A binder for this site on the biofilm growth-associated repressor from Kushneria has to satisfy two kinds of chemistry at once. The largely helical surface presents aromatic and aliphatic side chains that favor burial, interspersed with charged and polar groups that are costly to take out of water without a partner.

The target sequence is: MNARTIFILDDHSAIDGQHDHEVTIFRAMAHPDRYRVLKILAAEGEMQVGQINEWIALGQSALSQNLKVLRDAGLVDTRRESQRIYYSFRKSQGASLPQSVAELFG

The starting design, a 63-residue minibinder that meets the site with two helices, is: QAERARRKEYLDIMRLNLRMLAGLKEELRTASGAEREEIRRRIERLREFLAEILKRMIEDIQQ

Computed backbone of the complex, before any changes:
């Protein structure tokens, strides 16, 4: 067992990929504006960027960049309806975390 | 106000430990032998701590 575990430690691509995704989630959460965006979406439901911007004193370009960071981390979903894009806090069935993060919490 | 202070504390803790994690990963790139194994254990403990803080932040968000 231990010898095979040592061989697995040399598989940098699989381990690095999982760690990079987890760090992406941690970094996405470690920003006061992004934290605030998530709280707003969780409390109020899905919103367009202009509606979110009524709660947060950011330029719309900066807000859009923060939403992209959150979406790329799997913390925010988008739904397109015609030419409108709605953002929502990503919930899971029983947990609201991305699958890789939910696995960490067990 | 107590709630706002707690959120700021979570953010500060998360940021500090993310910087520490990045430093440990950099040290691992040049480490060998027993030093490498010790650094990996510190990384694992730090990841577990960050995950616990993240869980608390998510619970706060969903309140």

All structures here are computed rather than measured, so every effect on binding is a prediction.

The first design, E3K/R15K/K25E, alters the binder's first helix. Arg15 hydrogen-bonds to the backbone of target Ala30, while Glu3 only grazes target Lys39, and Lys25 target His19 and Val23. As I read it, the combination is a large predicted loss for binding, and no reliable bound arrangement emerges. The charge reversals or the loss of the arginine could be responsible, but their effects cannot be separated.

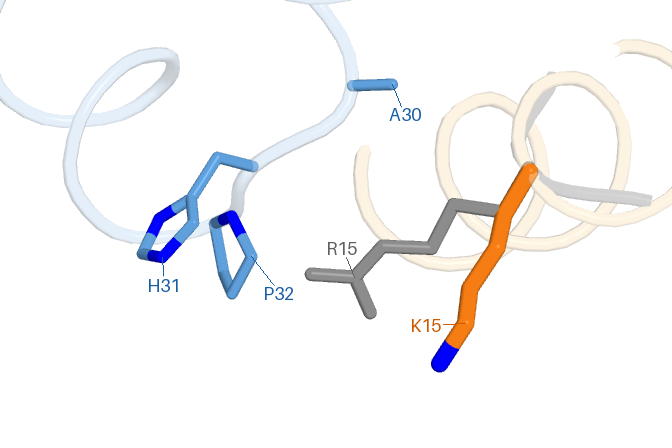
R15K laid onto the earlier pose near target Ala30, His31 and Pro32, with the old side chain gray, the new one orange and target residues blue. Throughout, dashed lines are the polar contacts of just the one model drawn; the text follows the consensus of the predictions, so the two can differ.

R7S, also made on the starting design, replaces an arginine lying against target Tyr35 and Lys39. The takeaway is that predicted binding improves, and this design becomes the running best. Ser7 keeps the Tyr35 contact and hydrogen-bonds to Lys39, although binder Asp60 loses a backbone hydrogen bond to that lysine. The likely benefit is that a polar partner replaces a repelling positive charge.

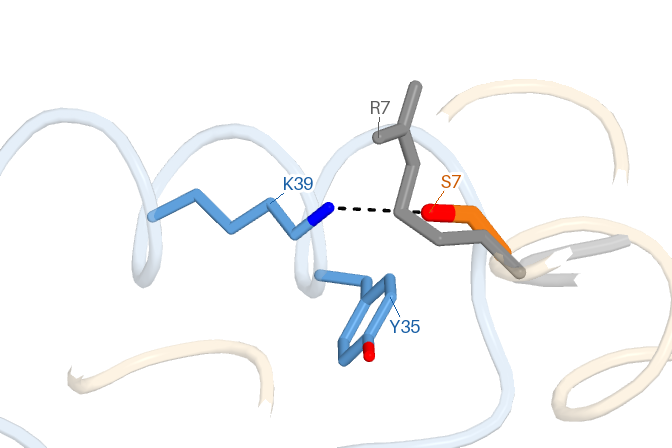
R7S beside target Tyr35 and Lys39.

M57Y changes a second-helix methionine that rests on target Met29 and Tyr35. In this variant, predicted recognition of the target is far poorer than in the running best. The binder cannot be placed with confidence, perhaps because a rigid ring does not fit where a flexible chain does.

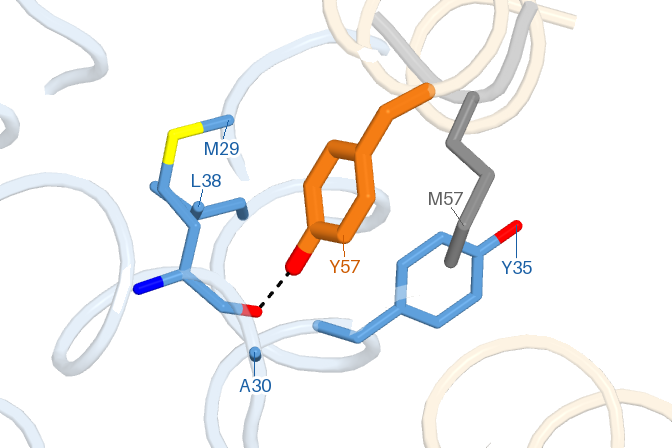
M57Y among target Met29, Ala30, Tyr35 and Leu38.

L28T substitutes a first-helix leucine that has no lasting contact with the target. To my eye, it is a non-event for predicted binding, and it is not kept. Threonine also stays out of the interface, which probably explains the indifference.

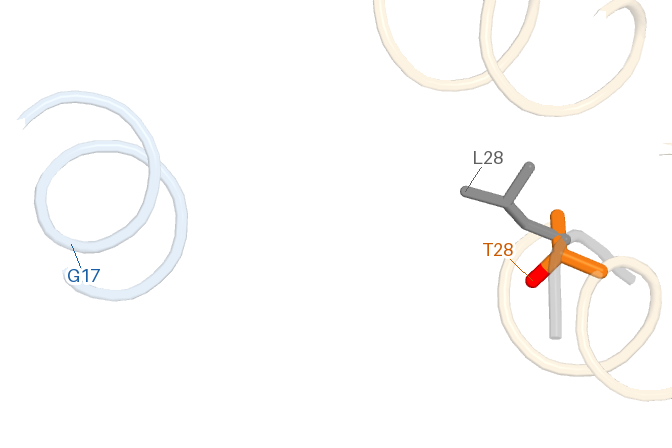
L28T, shown with target Gly17.

R15K/L54Y/D60N reaches both helices. Arg15 bonds to the backbone of target Ala30, Leu54 covers target Ile25, Phe26 and Met29, and Asp60 hydrogen-bonds to target Tyr35 and forms a salt bridge with Lys39. The upshot is that modeled binding holds steady, leaving the running best unchanged. Lys15 touches Ala30 without the hydrogen bond, Asn60 keeps only the Tyr35 bond, and Tyr54 extends to target Gly94 and Leu97. Binder Met57 also gains a backbone hydrogen bond to Tyr35, while binder Ile61 leaves Met29. Gains and losses may cancel.

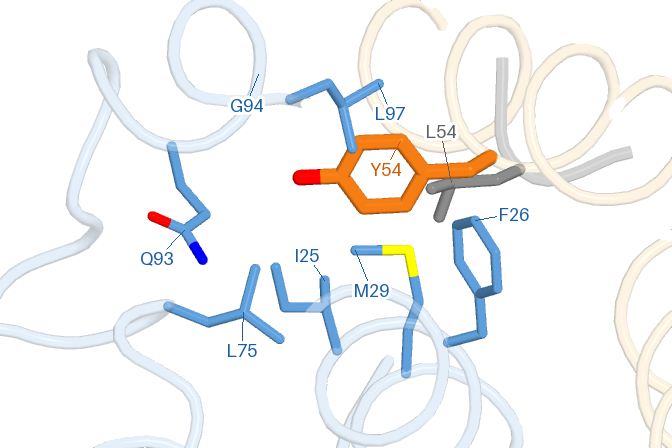
L54Y with target Ile25, Phe26, Met29, Gly94 and Leu97.

K55E reverses the charge of a second-helix lysine with no persistent target contact. Here, computed recognition falls far below that of the running best, and no dependable complex forms. The contacts do not explain this, though a longer-range electrostatic effect is possible.

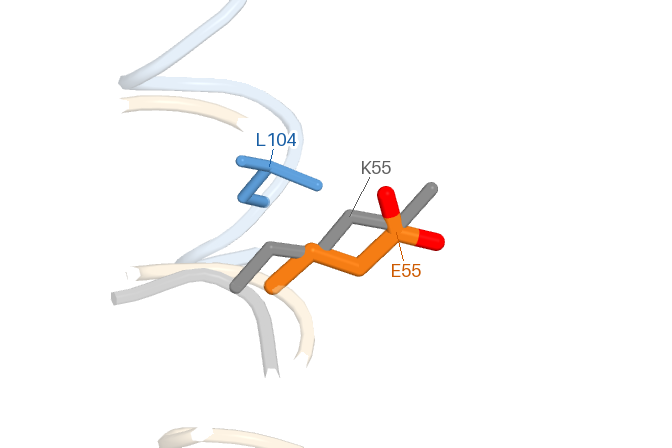
K55E, shown with target Leu104.

The next design is S7Y/L11M/R40H. Ser7 contacts target Tyr35 and Lys39, Leu11 lies across target Ala30, His31, Pro32 and Tyr35, and Arg40 forms a salt bridge with target Asp16. The way I see it, the set is a large loss for predicted binding. The binder shifts: Tyr7 bonds to the backbone of target Met29 and His31 instead of Lys39, Met11 sits on target Phe26 and Ala30, and His40 only brushes Asp16. The bulky tyrosine may displace the helix, but it is not tested alone.

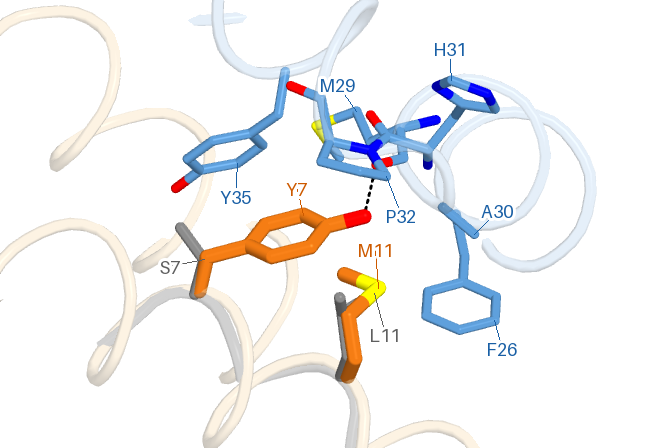
S7Y and L11M, with the old binder laid onto the new pose, near target Phe26, Met29, Ala30, His31, Pro32 and Tyr35.

D60H replaces the aspartate that links target Tyr35 and Lys39. The takeaway is that predicted binding deteriorates. Histidine preserves the hydrogen bond to Tyr35 but forfeits the salt bridge, suggesting that the negative charge contributes. Asparagine loses the same bridge in the earlier triple mutant, where the other mutations may mask the cost.

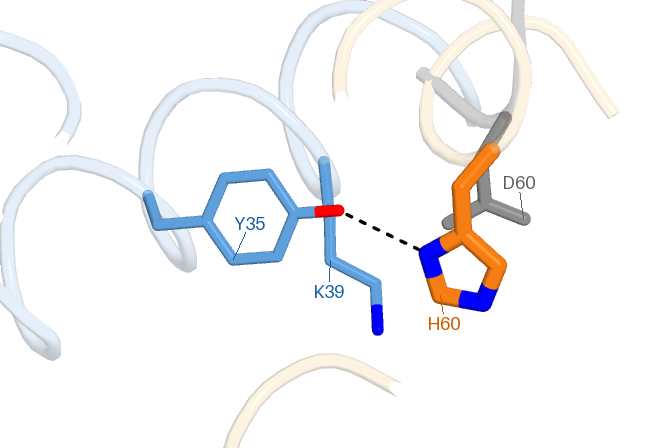
D60H beside target Tyr35 and Lys39.

R15W exchanges the arginine that leans on target Ala30 and bonds to its backbone. In this variant, recognition is predicted to be much poorer than in the running best. No trustworthy pose results. Since lysine is tolerated here in one combination, the bulk of the indole or the missing charge seems a likelier cause than the lost hydrogen bond alone.

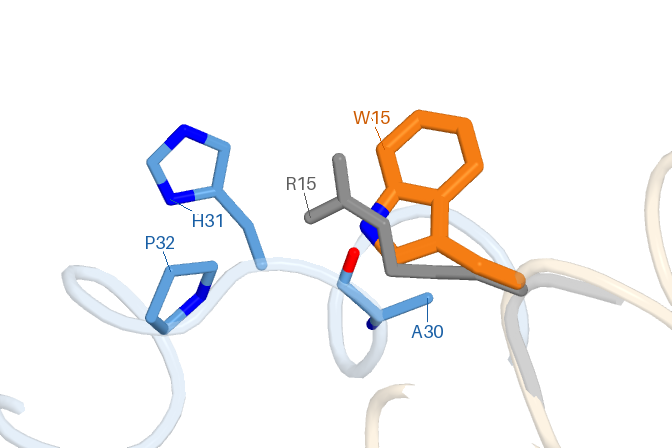
R15W laid onto the earlier pose near target Ala30, His31 and Pro32.

R47E acts on the second-helix arginine that forms a salt bridge with target Glu22. I read it as a large loss for modeled binding. The binder finds no convincing placement, plausibly because an attractive pair becomes two repelling carboxylates.

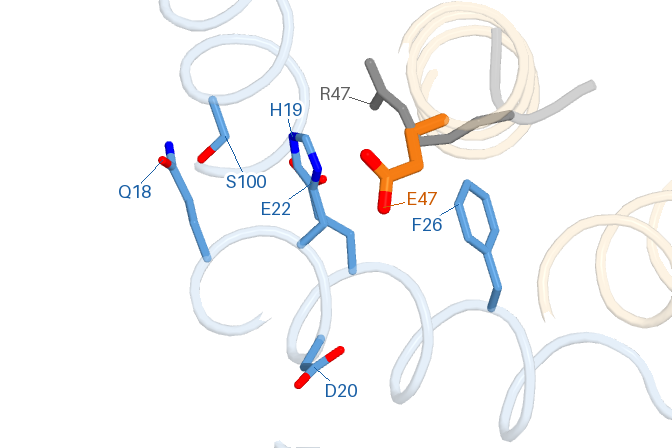
R47E with target His19, Asp20, Glu22 and Phe26.

L50M swaps a leucine that sits against target Phe26. The upshot is that predicted binding deteriorates sharply. Met50 still touches Phe26, and binder Met14 and Ile53 gain contacts, but binder Ser7 loses its bond to target Lys39 and binder Ile61 leaves target Met29. Branched leucine may seat the helices in a way that methionine does not.

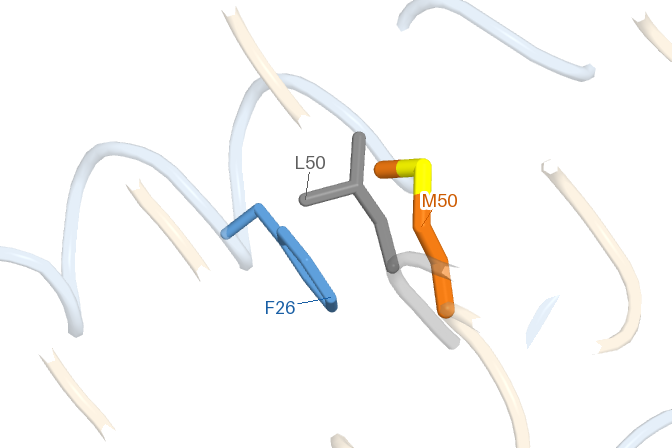
L50M against target Phe26.

S7F replaces the serine that touches target Tyr35 and hydrogen-bonds to Lys39. Modeled recognition in this variant is far poorer than in the running best. The ring spreads over target Ala30, His31, Pro32 and Tyr35, the pose moves, and binder Leu11 loses His31 and Pro32. As with tyrosine, the ring appears to compete for the surface that Leu11 occupies while giving up the Lys39 bond.

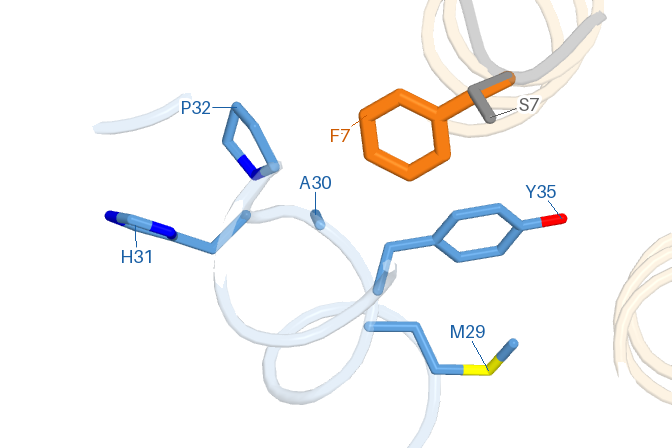
S7F, with the old binder laid onto the new pose, near target Ala30, His31, Pro32 and Tyr35.

Y10L changes a first-helix tyrosine that only skims target Tyr35. As I see it, this is a gain for predicted binding, and it joins R7S in the running best. Leu10 is just as marginal to the interface, so the contacts offer no explanation. Leucine's greater preference for helices is one possibility.

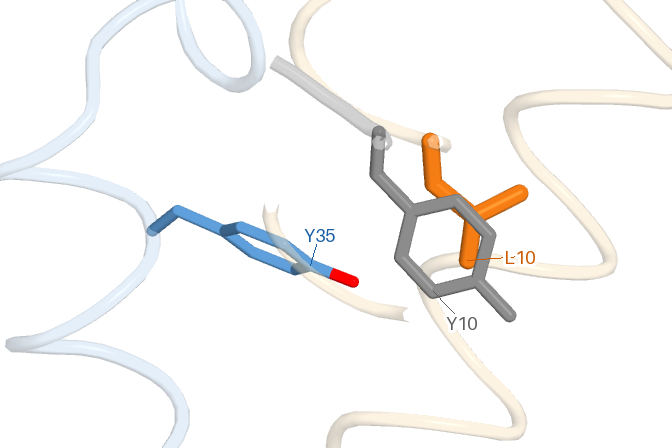
Y10L near target Tyr35.

L11I substitutes an isomer for the leucine on target Ala30, His31 and Pro32. The takeaway is that computed binding holds steady, and leucine stays. Ile11 trades His31 for target Tyr35 and keeps the other two, apparently an even exchange of nonpolar contact.

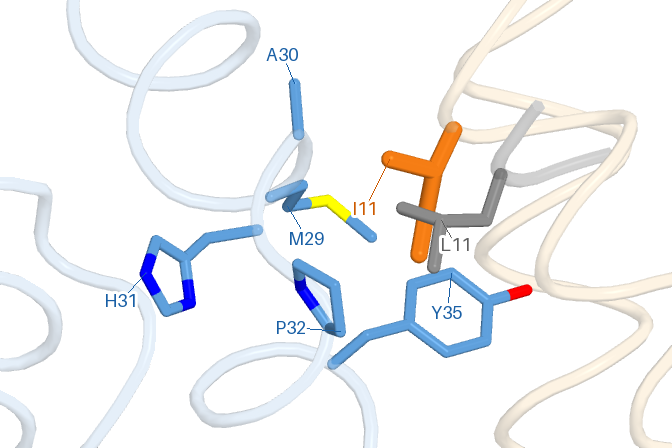
L11I with target Ala30, His31, Pro32 and Tyr35.

L50M is now made in the Y10L background, again replacing the leucine on target Phe26. Predicted recognition is poorer than in the running best. Met50 retains Phe26, but binder Leu11 trades target Pro32 for Tyr35, and binder Ile61 again loses target Met29. The repeated result suggests that shape matters here as well as hydrophobicity.

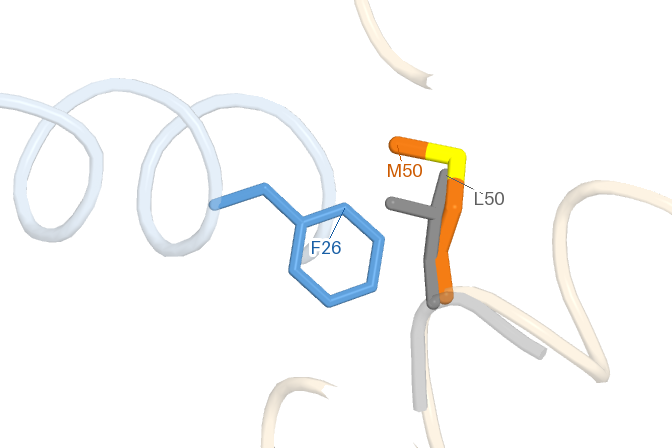
L50M beside target Phe26.

S7P/E44D/I61R alters Ser7, a partner of target Tyr35 and Lys39; Glu44, which has no stable contact; and Ile61, which nestles among target Met29, Tyr35, Leu38, Lys39 and Phe89. To my mind, it is a large predicted loss. None of the new residues holds a target contact, the binder shifts, and its Arg15 leaves target Ala30. Proline may distort the helix and arginine probably suits the largely nonpolar patch poorly, but neither effect is isolated.

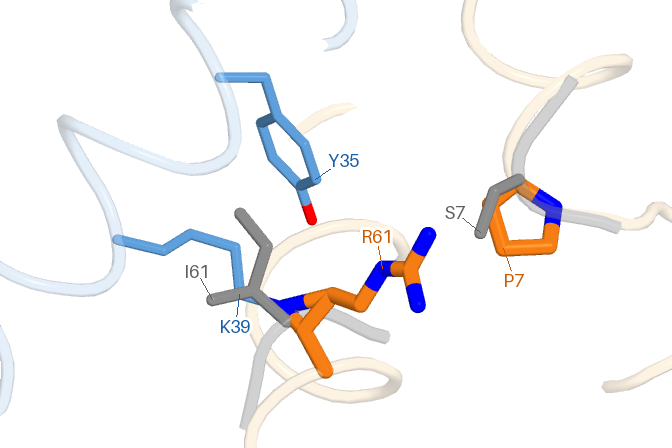
S7P and I61R, with the old binder laid onto the new pose, near target Tyr35 and Lys39.

E44R/L54Y/Q62L lies wholly in the second helix. Glu44 is free of the target, Leu54 covers target Ile25, Phe26 and Met29, and Gln62 touches target Phe89. The upshot is that predicted binding is about unchanged, and the set is not carried forward. Arg44 stays free, Tyr54 adds target Leu97, Leu62 keeps Phe89, and binder Lys25 gains a salt bridge with target Asp20. The original packing survives, and the additions seem to bring no net benefit.

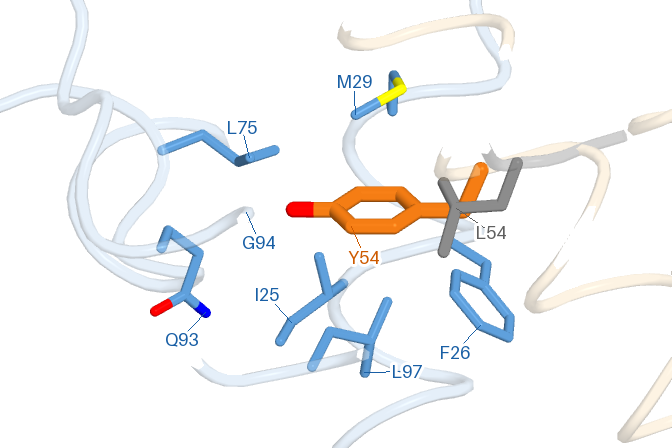
L54Y with target Ile25, Phe26, Met29 and Leu97.

K55R returns to the lysine that lacks a regular target partner. In this variant, expected recognition roughly equals that of the running best, so lysine is retained. Arg55 reaches target Leu104 without evident advantage. Set beside K55E, this suggests that charge matters more here than the choice of basic side chain.

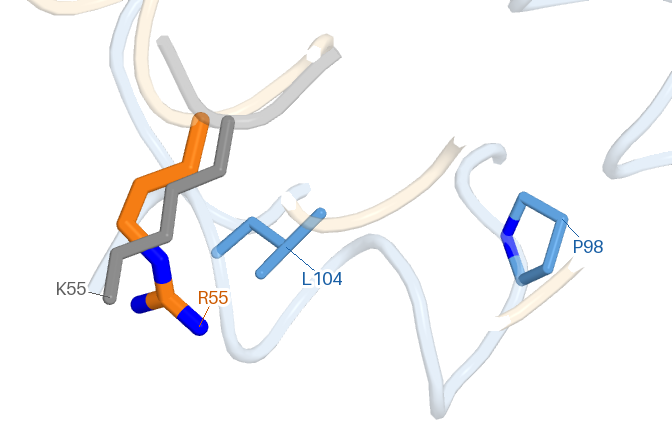
K55R near target Pro98 and Leu104.

A2S/E3S/A51M changes three lightly engaged residues. Ala2 makes no consistent contact, Glu3 grazes target Lys39, and Ala51 scarcely reaches target Phe26 and Val101. The way I see it, the set is a gain for predicted binding, and it becomes the running best. Ser2 remains free, Ser3 hydrogen-bonds to Lys39, and Met51 lies against target Phe26, Ser100, Val101 and Leu104. Binder Leu54 also picks up Val101. Fuller nonpolar packing and the new hydrogen bond may both help, although their shares are unknown.

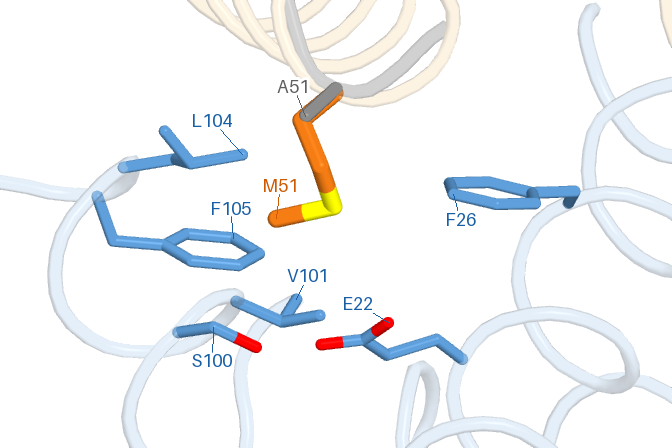
A51M among target Phe26, Ser100, Val101 and Leu104.

The best design overall carries A2S/E3S/R7S/Y10L/A51M. Its interface is modeled with confidence, and it is predicted to bind far better than the starting design.

Its sequence is: QSSRARSKELLDIMRLNLRMLAGLKEELRTASGAEREEIRRRIERLREFLMEILKRMIEDIQQ

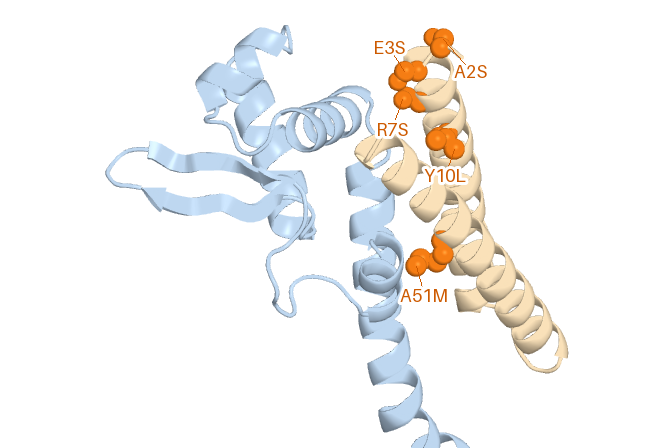
The whole final complex, with the target pale blue, the binder pale orange and the side chains that differ from the start as orange spheres.

The predictions favor a binder with a core of aliphatic side chains and methionines. Binder Met14, Leu18, Leu50, Met51 and Leu54 surround target Phe26, with Met51 reaching on to target Val101 and Leu104. Binder Met57 and Ile61 cover target Met29 and Tyr35, and leucine or isoleucine at binder position 11 covers target Ala30 and Pro32. Shape counts within this core: position 50 prefers leucine to methionine and position 57 prefers methionine to tyrosine, whereas position 54 accepts tyrosine in both combinations tried.

Around the core, the predictions favor matched polar groups. Target Lys39 is best met by small hydrogen-bonding residues at binder position 7 and perhaps 3, together with aspartate at 60. Target Glu22 calls for arginine at binder position 47, and the backbone of target Ala30 for a long basic residue at 15. Leucine at binder position 10 and a positive charge at 55 are also favored, for reasons the contacts leave open. The changes to avoid are a positive charge or an aromatic ring at 7, large rings at 15 or 57, acids at 47 or 55 and, on less direct evidence, proline at 7 or arginine at 61.